# A minibinder against an ACT domain protein from Massilia

Target, an ACT domain-containing protein (possibly a single domain of it): MNDSHLPLSFSVPKTATLDTLEAVLAIARRGGLQLAALELDSCASKDTIFLNLRAADPDLLDLFMARLHNVIGIADICPMQQKVSRMHVA

Starting binder, 87 residues: SEEEEIDRILEILYRALKRGASLREIQRELERFYRRLRRGSRDERRARRRIKRLLIKRIRKLIKKINSPKKHIIYLQILSAIYFVFD

This is the structural model for those sequences.
């Protein structure tokens, strides 16, 4: 039985990318999640961060989503649903 | 020196990611590095925190100085791996 995955994206101002990502990663780590992938799409005024998180217990992913909404500076939180996934599973 | 070891592992991880290594492979390299660097240490937990702090300090400095989107992504991937290996 493989882990459940949560592919998602969110946006941050360019000046806050590092600090915000560190806060998100801390939430994920303390929540018992693992990180399968991280990507970045940089625009002039903002960065969009793509994460694929995984956990054996899918309830942990739901809790993470709830906690993510409380992170200051995050916008456009979007769980990504794909019929055919090309996400790399480590 | 320890600073040289930190720079060396970060360069190794950078090149691996540029060649398409997975985050899991990066995490394995970091664990091997940690085991090598802590040799002789009596306090495992303190050594782990100290090495994490040194890695984070250096990678954050590199991230703040880059102006290449390609390098930016790779360094953020390294930062993420450090967080999941060292606590």
């Amino acid at each position: 039985m493989n882990d459940s995955h949560l592919p998602l994206s969110f946006s941050v101002p360019k000046t806050a990318t590092l600090d915000t990502l560190e806060a998100v990663l801390a939430i994920a780590r303390r929540g018992g999640l693992q990180l399968a992938a991280l990507e970045l799409d940089s625009c002039a005024s903002k960065d969009t961060i793509f994460l694929n998180l995984r956990a054996a217990d899918p309830d942990l992913l739901d809790l993470f989503m709830a906690r993510l909404h409380n992170v200051i500076g995050i916008a456009d939180i979007c769980p990504m649903q794909q019929k055919v996934s090309r996400m790399h599973v480590a | 020196s320890e600073e040289e070891e930190i720079d060396r592992i970060l360069e190794i991880l950078y090149r691996a990611l540029k060649r398409g290594a997975s985050l899991r492979e990066i995490q394995r390299e970091l664990e091997r590095f940690y085991r090598r660097l802590r040799r002789g240490s009596r306090d495992e937990r303190r050594a782990r925190r100290r090495i994490k702090r040194l890695l984070i300090k250096r990678i954050r400095k590199l991230i703040k100085k880059i102006n290449s989107p390609k390098k930016h992504i790779i360094y953020l991937q390294i930062l993420s791996a450090i967080y999941f290996v060292f606590d």

The site combined a helical face of the target (Leu18, Leu21, Glu22, Leu25, Arg29) with a neighboring strand (Gln34 to Leu40) and Arg54. The binder's fourth helix lay across both helix and strand. Its second helix met the strand near target Leu35, and its third reached target Leu18, Asp19 and Glu22.

All structures and binding outcomes here came from computational prediction, with nothing measured at the bench. Each variant was built on the baseline, the best design up to that point, and compared with it. Changes always refer to binder residues.

## The fourth helix and its neighbors

Ile73Leu + Asp87Tyr was predicted to be advantageous and became the baseline. Ile73 had touched only target Leu40, whereas leucine spread along target Leu38, Glu39 and Leu40. Tyr87 rested against target Arg29, replacing the aspartate's backbone hydrogen bond. Binder Tyr83 gained target Leu25 but lost its hydrogen bond to Glu22. Broader packing may explain the gain, though the two changes could not be separated.

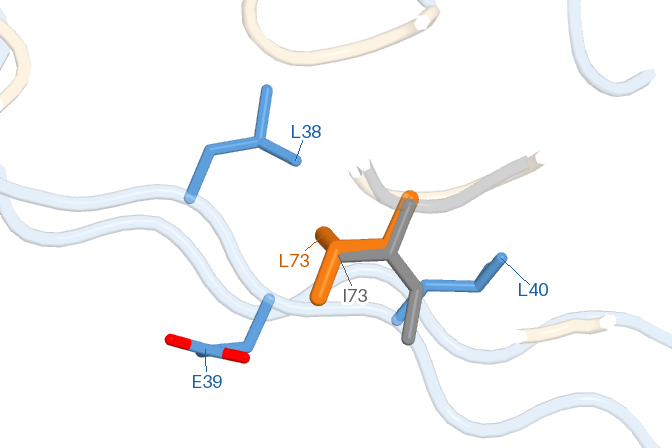
Ile73Leu beside target Leu38, Glu39 and Leu40, with the old side chain gray, the new one orange and target residues blue. These views use one predicted model apiece and draw its polar contacts as dashes; the discussion ignores those that don't recur across predictions.

With Pro69Phe + Phe84Leu, computed binding went down sharply. Phe69 reached target Leu40 and Ser42, which proline had only grazed, but binder Leu73 lost Leu40. Phe84 had covered target Arg29, Gln34 and Leu35; the smaller leucine packed only against Leu35, with a backbone hydrogen bond to Arg29. Binder Arg48 also came close to that like-charged arginine. Losing the broad ring was one plausible cause.

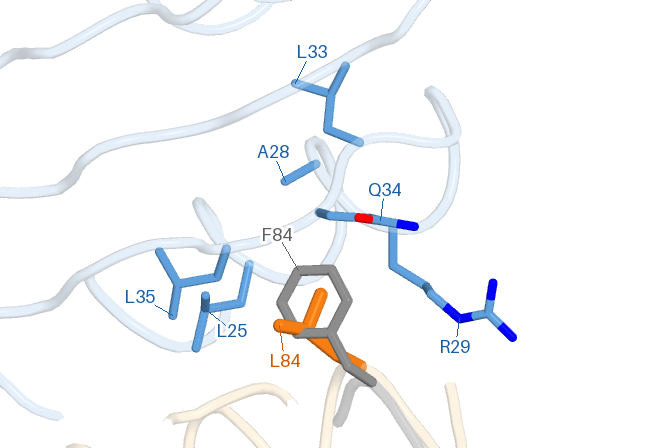
Phe84Leu among target Leu25, Ala28, Arg29, Leu33, Gln34 and Leu35.

Leu23Phe + Leu73Tyr + Ser80Tyr was expected to be a much weaker binder. Phe23 gave up leucine's contacts with target Leu35 and Ala37, and Tyr73 moved toward target Ser42. Ser80 had sat against target Leu25, while Tyr80 extended to Leu21, Leu38, Glu39, Leu40 and Ile49. The pose shifted, and binder His72 and Leu76 each lost a leucine partner. Three added rings probably demanded more room than the interface offered.

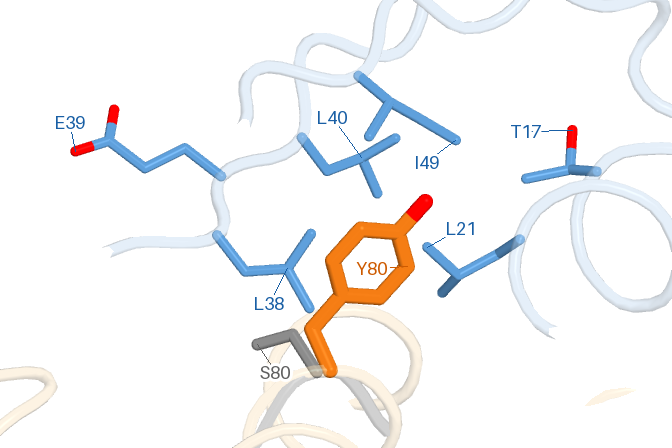
Ser80Tyr with target Thr17, Leu21, Leu38, Glu39, Leu40 and Ile49, the old binder laid onto the new pose.

Predicted binding was weaker for Arg60His + Leu73Asn. Arg60 had lain against target Leu18 and formed salt bridges with Asp19 and Glu22; the shorter histidine kept just a hydrogen bond to Glu22. Asn73 bonded to the backbone of target Leu40 but let go of Leu38, and binder Gln77 lost its hydrogen bond to the Leu38 backbone. The new polar contacts apparently did not repay those losses.

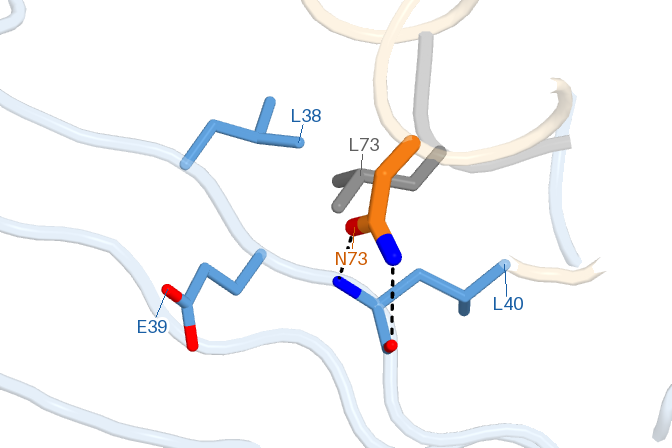
Leu73Asn next to target Leu38, Glu39 and Leu40.

His72Asp + Leu76Ser was predicted to be tolerated, with no clear gain, so the baseline stayed. His72 had contacted target Leu40, and Leu76 both Leu21 and Leu40. Their replacements only brushed the surface, while binder Tyr83 regained its bond to target Glu22 and Tyr87 reached Arg30. Neither position seemed to need a large side chain.

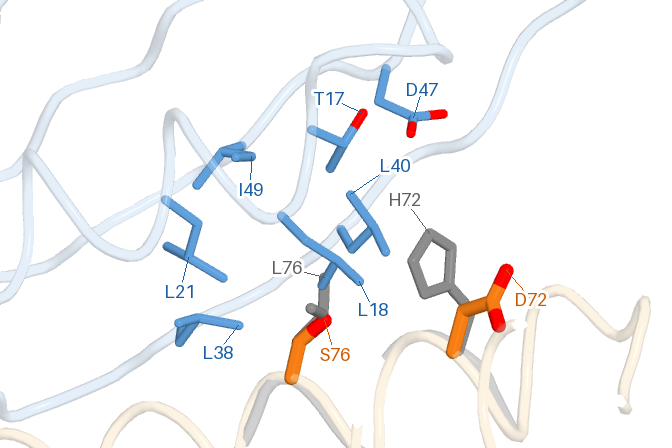
Leu76Ser and His72Asp near target Leu18, Leu21, Leu38 and Leu40.

Leu73Ala + Tyr83Gln + Phe84Gln was predicted to be severely damaging. The complex could not be placed reliably, leaving the new contacts unknown. The original side chains had covered target Leu38 to Leu40, Glu22 and Leu25, and Arg29, Gln34 and Leu35, respectively. Removing so much nonpolar surface at once was the likely problem.

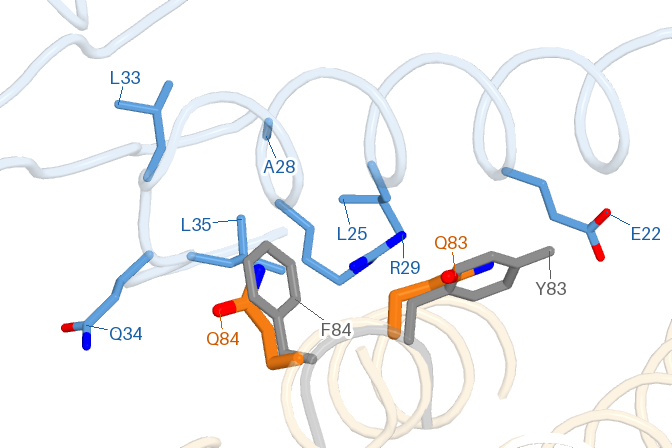
Phe84Gln and Tyr83Gln with target Glu22, Leu25, Arg29, Gln34 and Leu35.

Computed binding also fell steeply with Arg60Asn + Leu73Phe, again without a trustworthy pose. Neutral asparagine could not reproduce Arg60's salt bridges to target Asp19 and Glu22, and phenylalanine may have fitted poorly where leucine had followed the strand. Both explanations remained tentative.

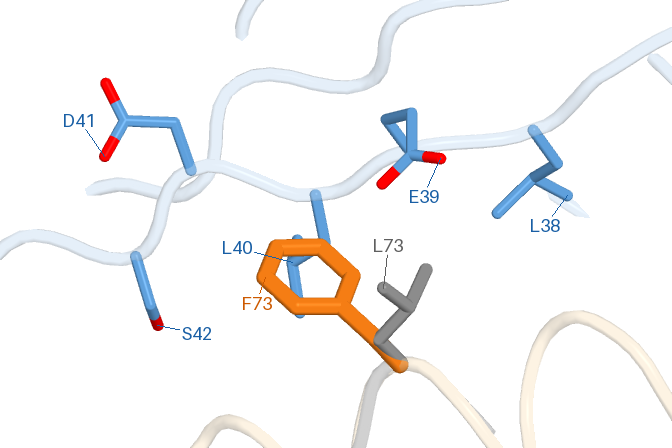
Leu73Phe by target Leu38 to Ser42, the variant laid onto the earlier design's pose.

## Between the target's helix and strand

Leu76Val + Ser80Ala + Tyr83Phe was expected to be a stronger binder, and all three changes were carried forward. Val76 and Ala80 made only light contact with the target's leucines, less than their predecessors had. Phe83 kept tyrosine's contacts with target Glu22 and Leu25 and added Leu21.

Elsewhere, binder Leu79 reached target Leu18, Phe84 reached Leu25, and Gln27 bonded to the Leu35 backbone. Arg60 lost its salt bridge to target Glu22, and His72 and Leu73 each lost a strand contact. Trimming side chains and removing two hydroxyls may have let the helix settle better onto this leucine-rich surface.

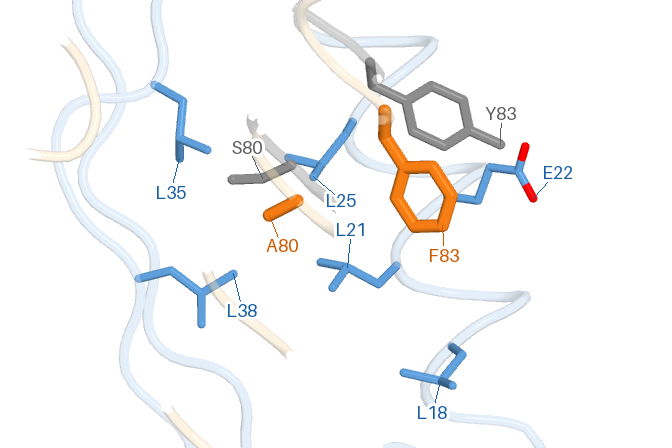
Tyr83Phe and Ser80Ala facing target Leu18, Leu21, Glu22, Leu25, Leu35 and Leu38.

For Gln27His + His72Ile, predicted binding was far weaker. His27 lost glutamine's hydrogen bond to the backbone of target Leu35 and found no lasting partner. Position 72 stayed at the fringe of target Leu40, and binder Leu23, Gln77 and Leu79 each lost a contact. Because position 72 had earlier accepted aspartate, the loss of Gln27 was the likelier cause.

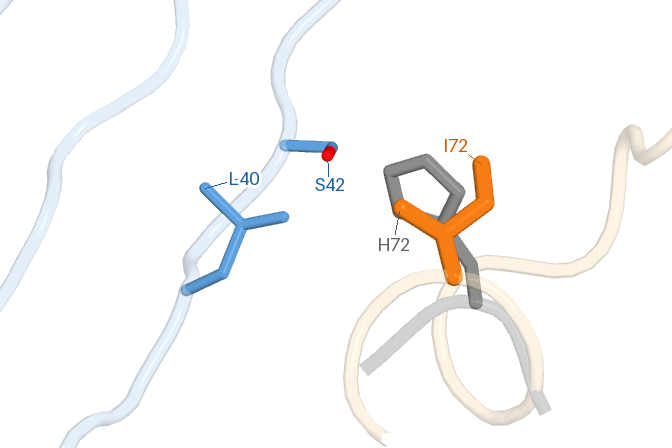
His72Ile near target Leu40 and Ser42.

Leu23Thr + Phe83Arg sent computed binding far down. Thr23 kept target Leu35 and bonded to the Ala36 backbone, but lost Ala37. Arg83 formed a salt bridge with target Glu22 while abandoning the ring's contacts with Leu21 and Leu25. Binder Gln27's backbone bond disappeared too. A charge pair seemed a poor substitute for covering those leucines.

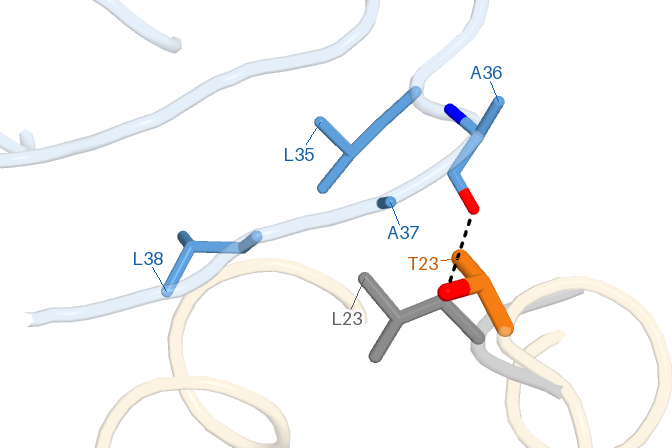
Leu23Thr against target Leu35, Ala36, Ala37 and Leu38.

## The second helix and the charged rim

Arg24Glu + Leu79Arg was predicted to be advantageous and became the new baseline. Arg24 had sat near target Arg54, positive against positive; glutamate formed a salt bridge there and also touched Ala36. Arg79 kept leucine's contact with target Leu18 and added a salt bridge to Glu22, a double role suited to its long stem and charged tip.

The pose shifted, bringing binder His72 onto target Leu40, Val76 onto Leu18 and Phe83 onto Ala26, while Arg60 lost its bridge to Asp19. Better charge matching on both sides of the site probably helped.

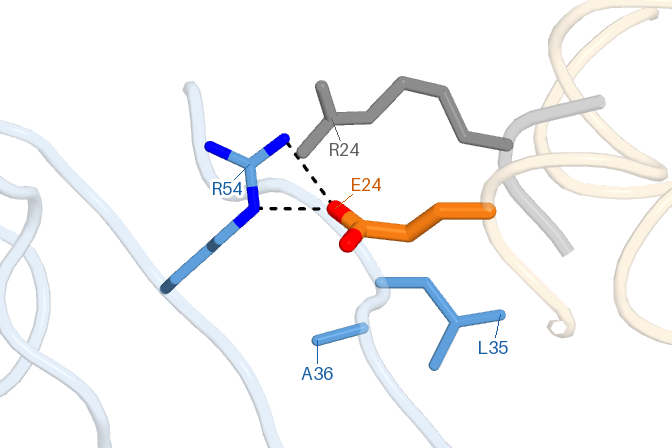
Arg24Glu with target Leu35, Ala36 and Arg54.

Gln27Leu + Tyr75Leu was expected to be a weaker binder. Leu27 touched target Leu35, but its side chain could not supply glutamine's hydrogen bond. Position 75 lost its faint contact with target Leu18, and binder Arg79's bridge to Glu22 broke. As with histidine, the result suggested that the strand's backbone favored glutamine at 27.

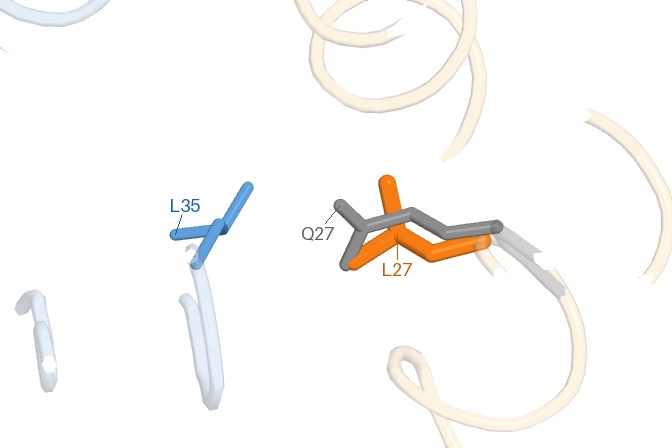
Gln27Leu beside target Leu35.

Lys18Ile + Glu24Leu left predicted binding essentially unchanged and was not kept. Binder Lys18 had contacted His88 and Val89 in the target's tail, whereas isoleucine made no steady contact. Leu24 retained target Ala36 without the Arg54 salt bridge. That bridge thus looked dispensable, and removing the repulsion at 24 may have mattered more than creating an attraction.

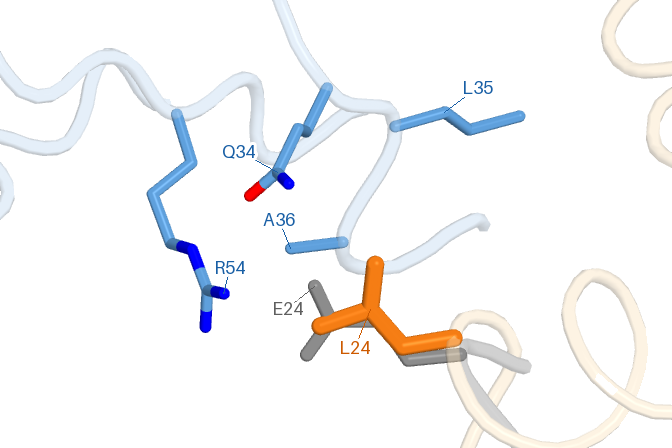
Glu24Leu near target Gln34, Leu35, Ala36 and Arg54.

Gln27Phe + Ile66Trp + Phe83Val was predicted to be highly damaging. Phe27 traded the backbone hydrogen bond for contact with target Leu35, and Trp66 lost isoleucine's contact with target Val89. Val83 reached only target Glu22, where the ring had also covered Leu25 and Ala26. The pose moved, and binder Glu24, His72 and Val76 lost contacts. Several losses probably added up.

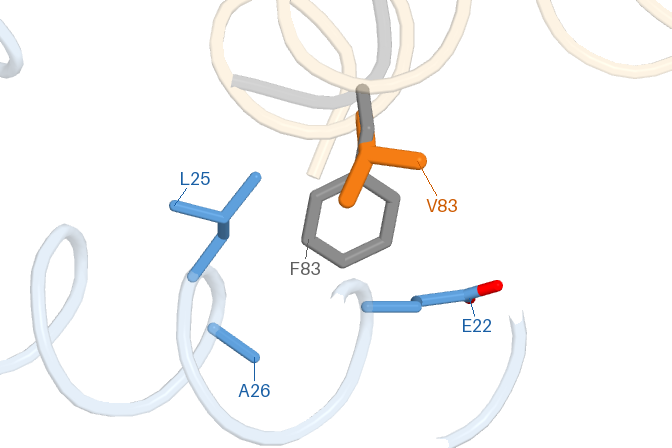
Phe83Val facing target Glu22, Leu25 and Ala26.

Computed binding dropped heavily with Glu24Arg + Phe83Asn. Arg24 still touched target Ala36 but restored the like-charge pairing with Arg54. Asn83 lost target Leu25 and Ala26. Binder Lys52 gained a salt bridge to target Glu22 as Arg79 lost its own. Both the repulsion and the missing ring could have contributed.

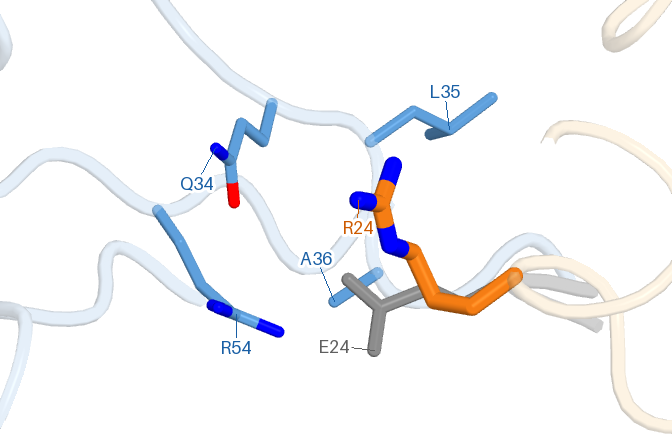
Glu24Arg with target Gln34, Leu35, Ala36 and Arg54.

Predicted binding was weaker for Leu23Ile + Glu24Asp + Phe83Thr. Ile23 kept target Leu35 and Ala37 and added Ala36, but lost Leu38 and Met87. The shorter Asp24 preserved the bridge to target Arg54 without reaching Ala36. Thr83, like valine and asparagine, touched only target Glu22. The contacts did not clearly explain why this loss was milder than with those variants.

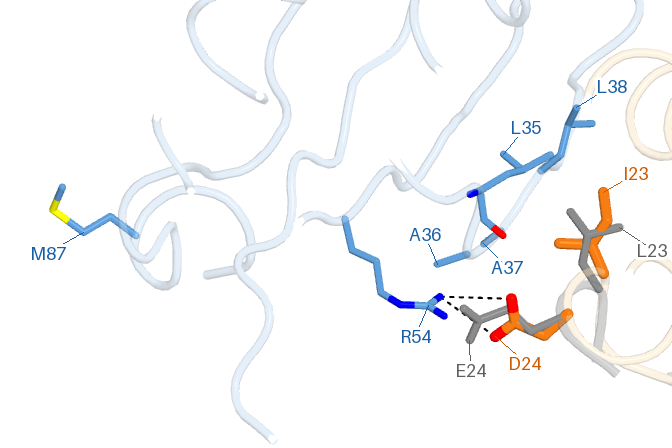
Leu23Ile and Glu24Asp beside target Leu35 to Leu38, Arg54 and Met87.

## The resulting interface

The best design was the Arg24Glu + Leu79Arg variant, which also carried Ile73Leu, Asp87Tyr, Leu76Val, Ser80Ala and Tyr83Phe. Its predicted binding was far stronger than the starting binder's, and its interface was modelled with confidence.

Final sequence: SEEEEIDRILEILYRALKRGASLEEIQRELERFYRRLRRGSRDERRARRRIKRLLIKRIRKLIKKINSPKKHLIYVQIRAAIFFVFY

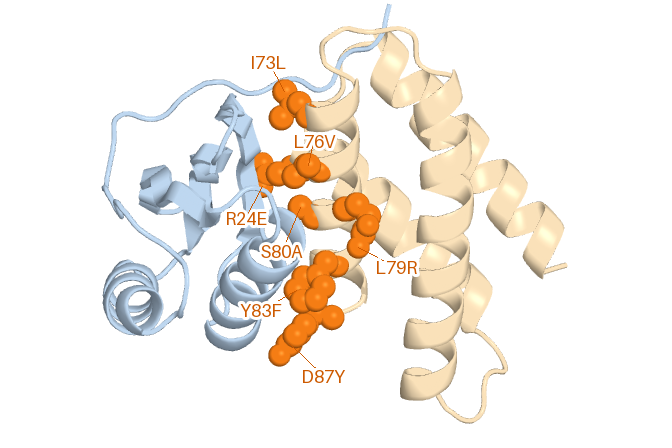
The whole final complex, with the target pale blue, the binder pale orange and side chains that differ from the start as orange spheres.

The predictions favored aromatic rings at binder 83 and 84, covering the target's helix from Glu22 to Arg29 and reaching Leu35, with Tyr87 continuing to Arg30. They favored leucines at 23 and 73 along the strand, and compact residues at 76 and 80. Gln27 and Gln77 supplied hydrogen bonds to the backbone of target Leu35 and Leu38. Binder Leu17, Lys18, Ala21 and Ile66 met the target's tail, although Lys18 appeared replaceable.

At the rim, the predictions favored glutamate or neutral leucine at 24, opposite target Arg54, and accommodated arginine at 79, opposite Glu22. They argued against a positive charge at 24, replacing Gln27 or Arg60, crowding 23, 73 and 80 with rings, and giving up the rings at 83 and 84. Since every variant combined changes, these single-position preferences remained inferences.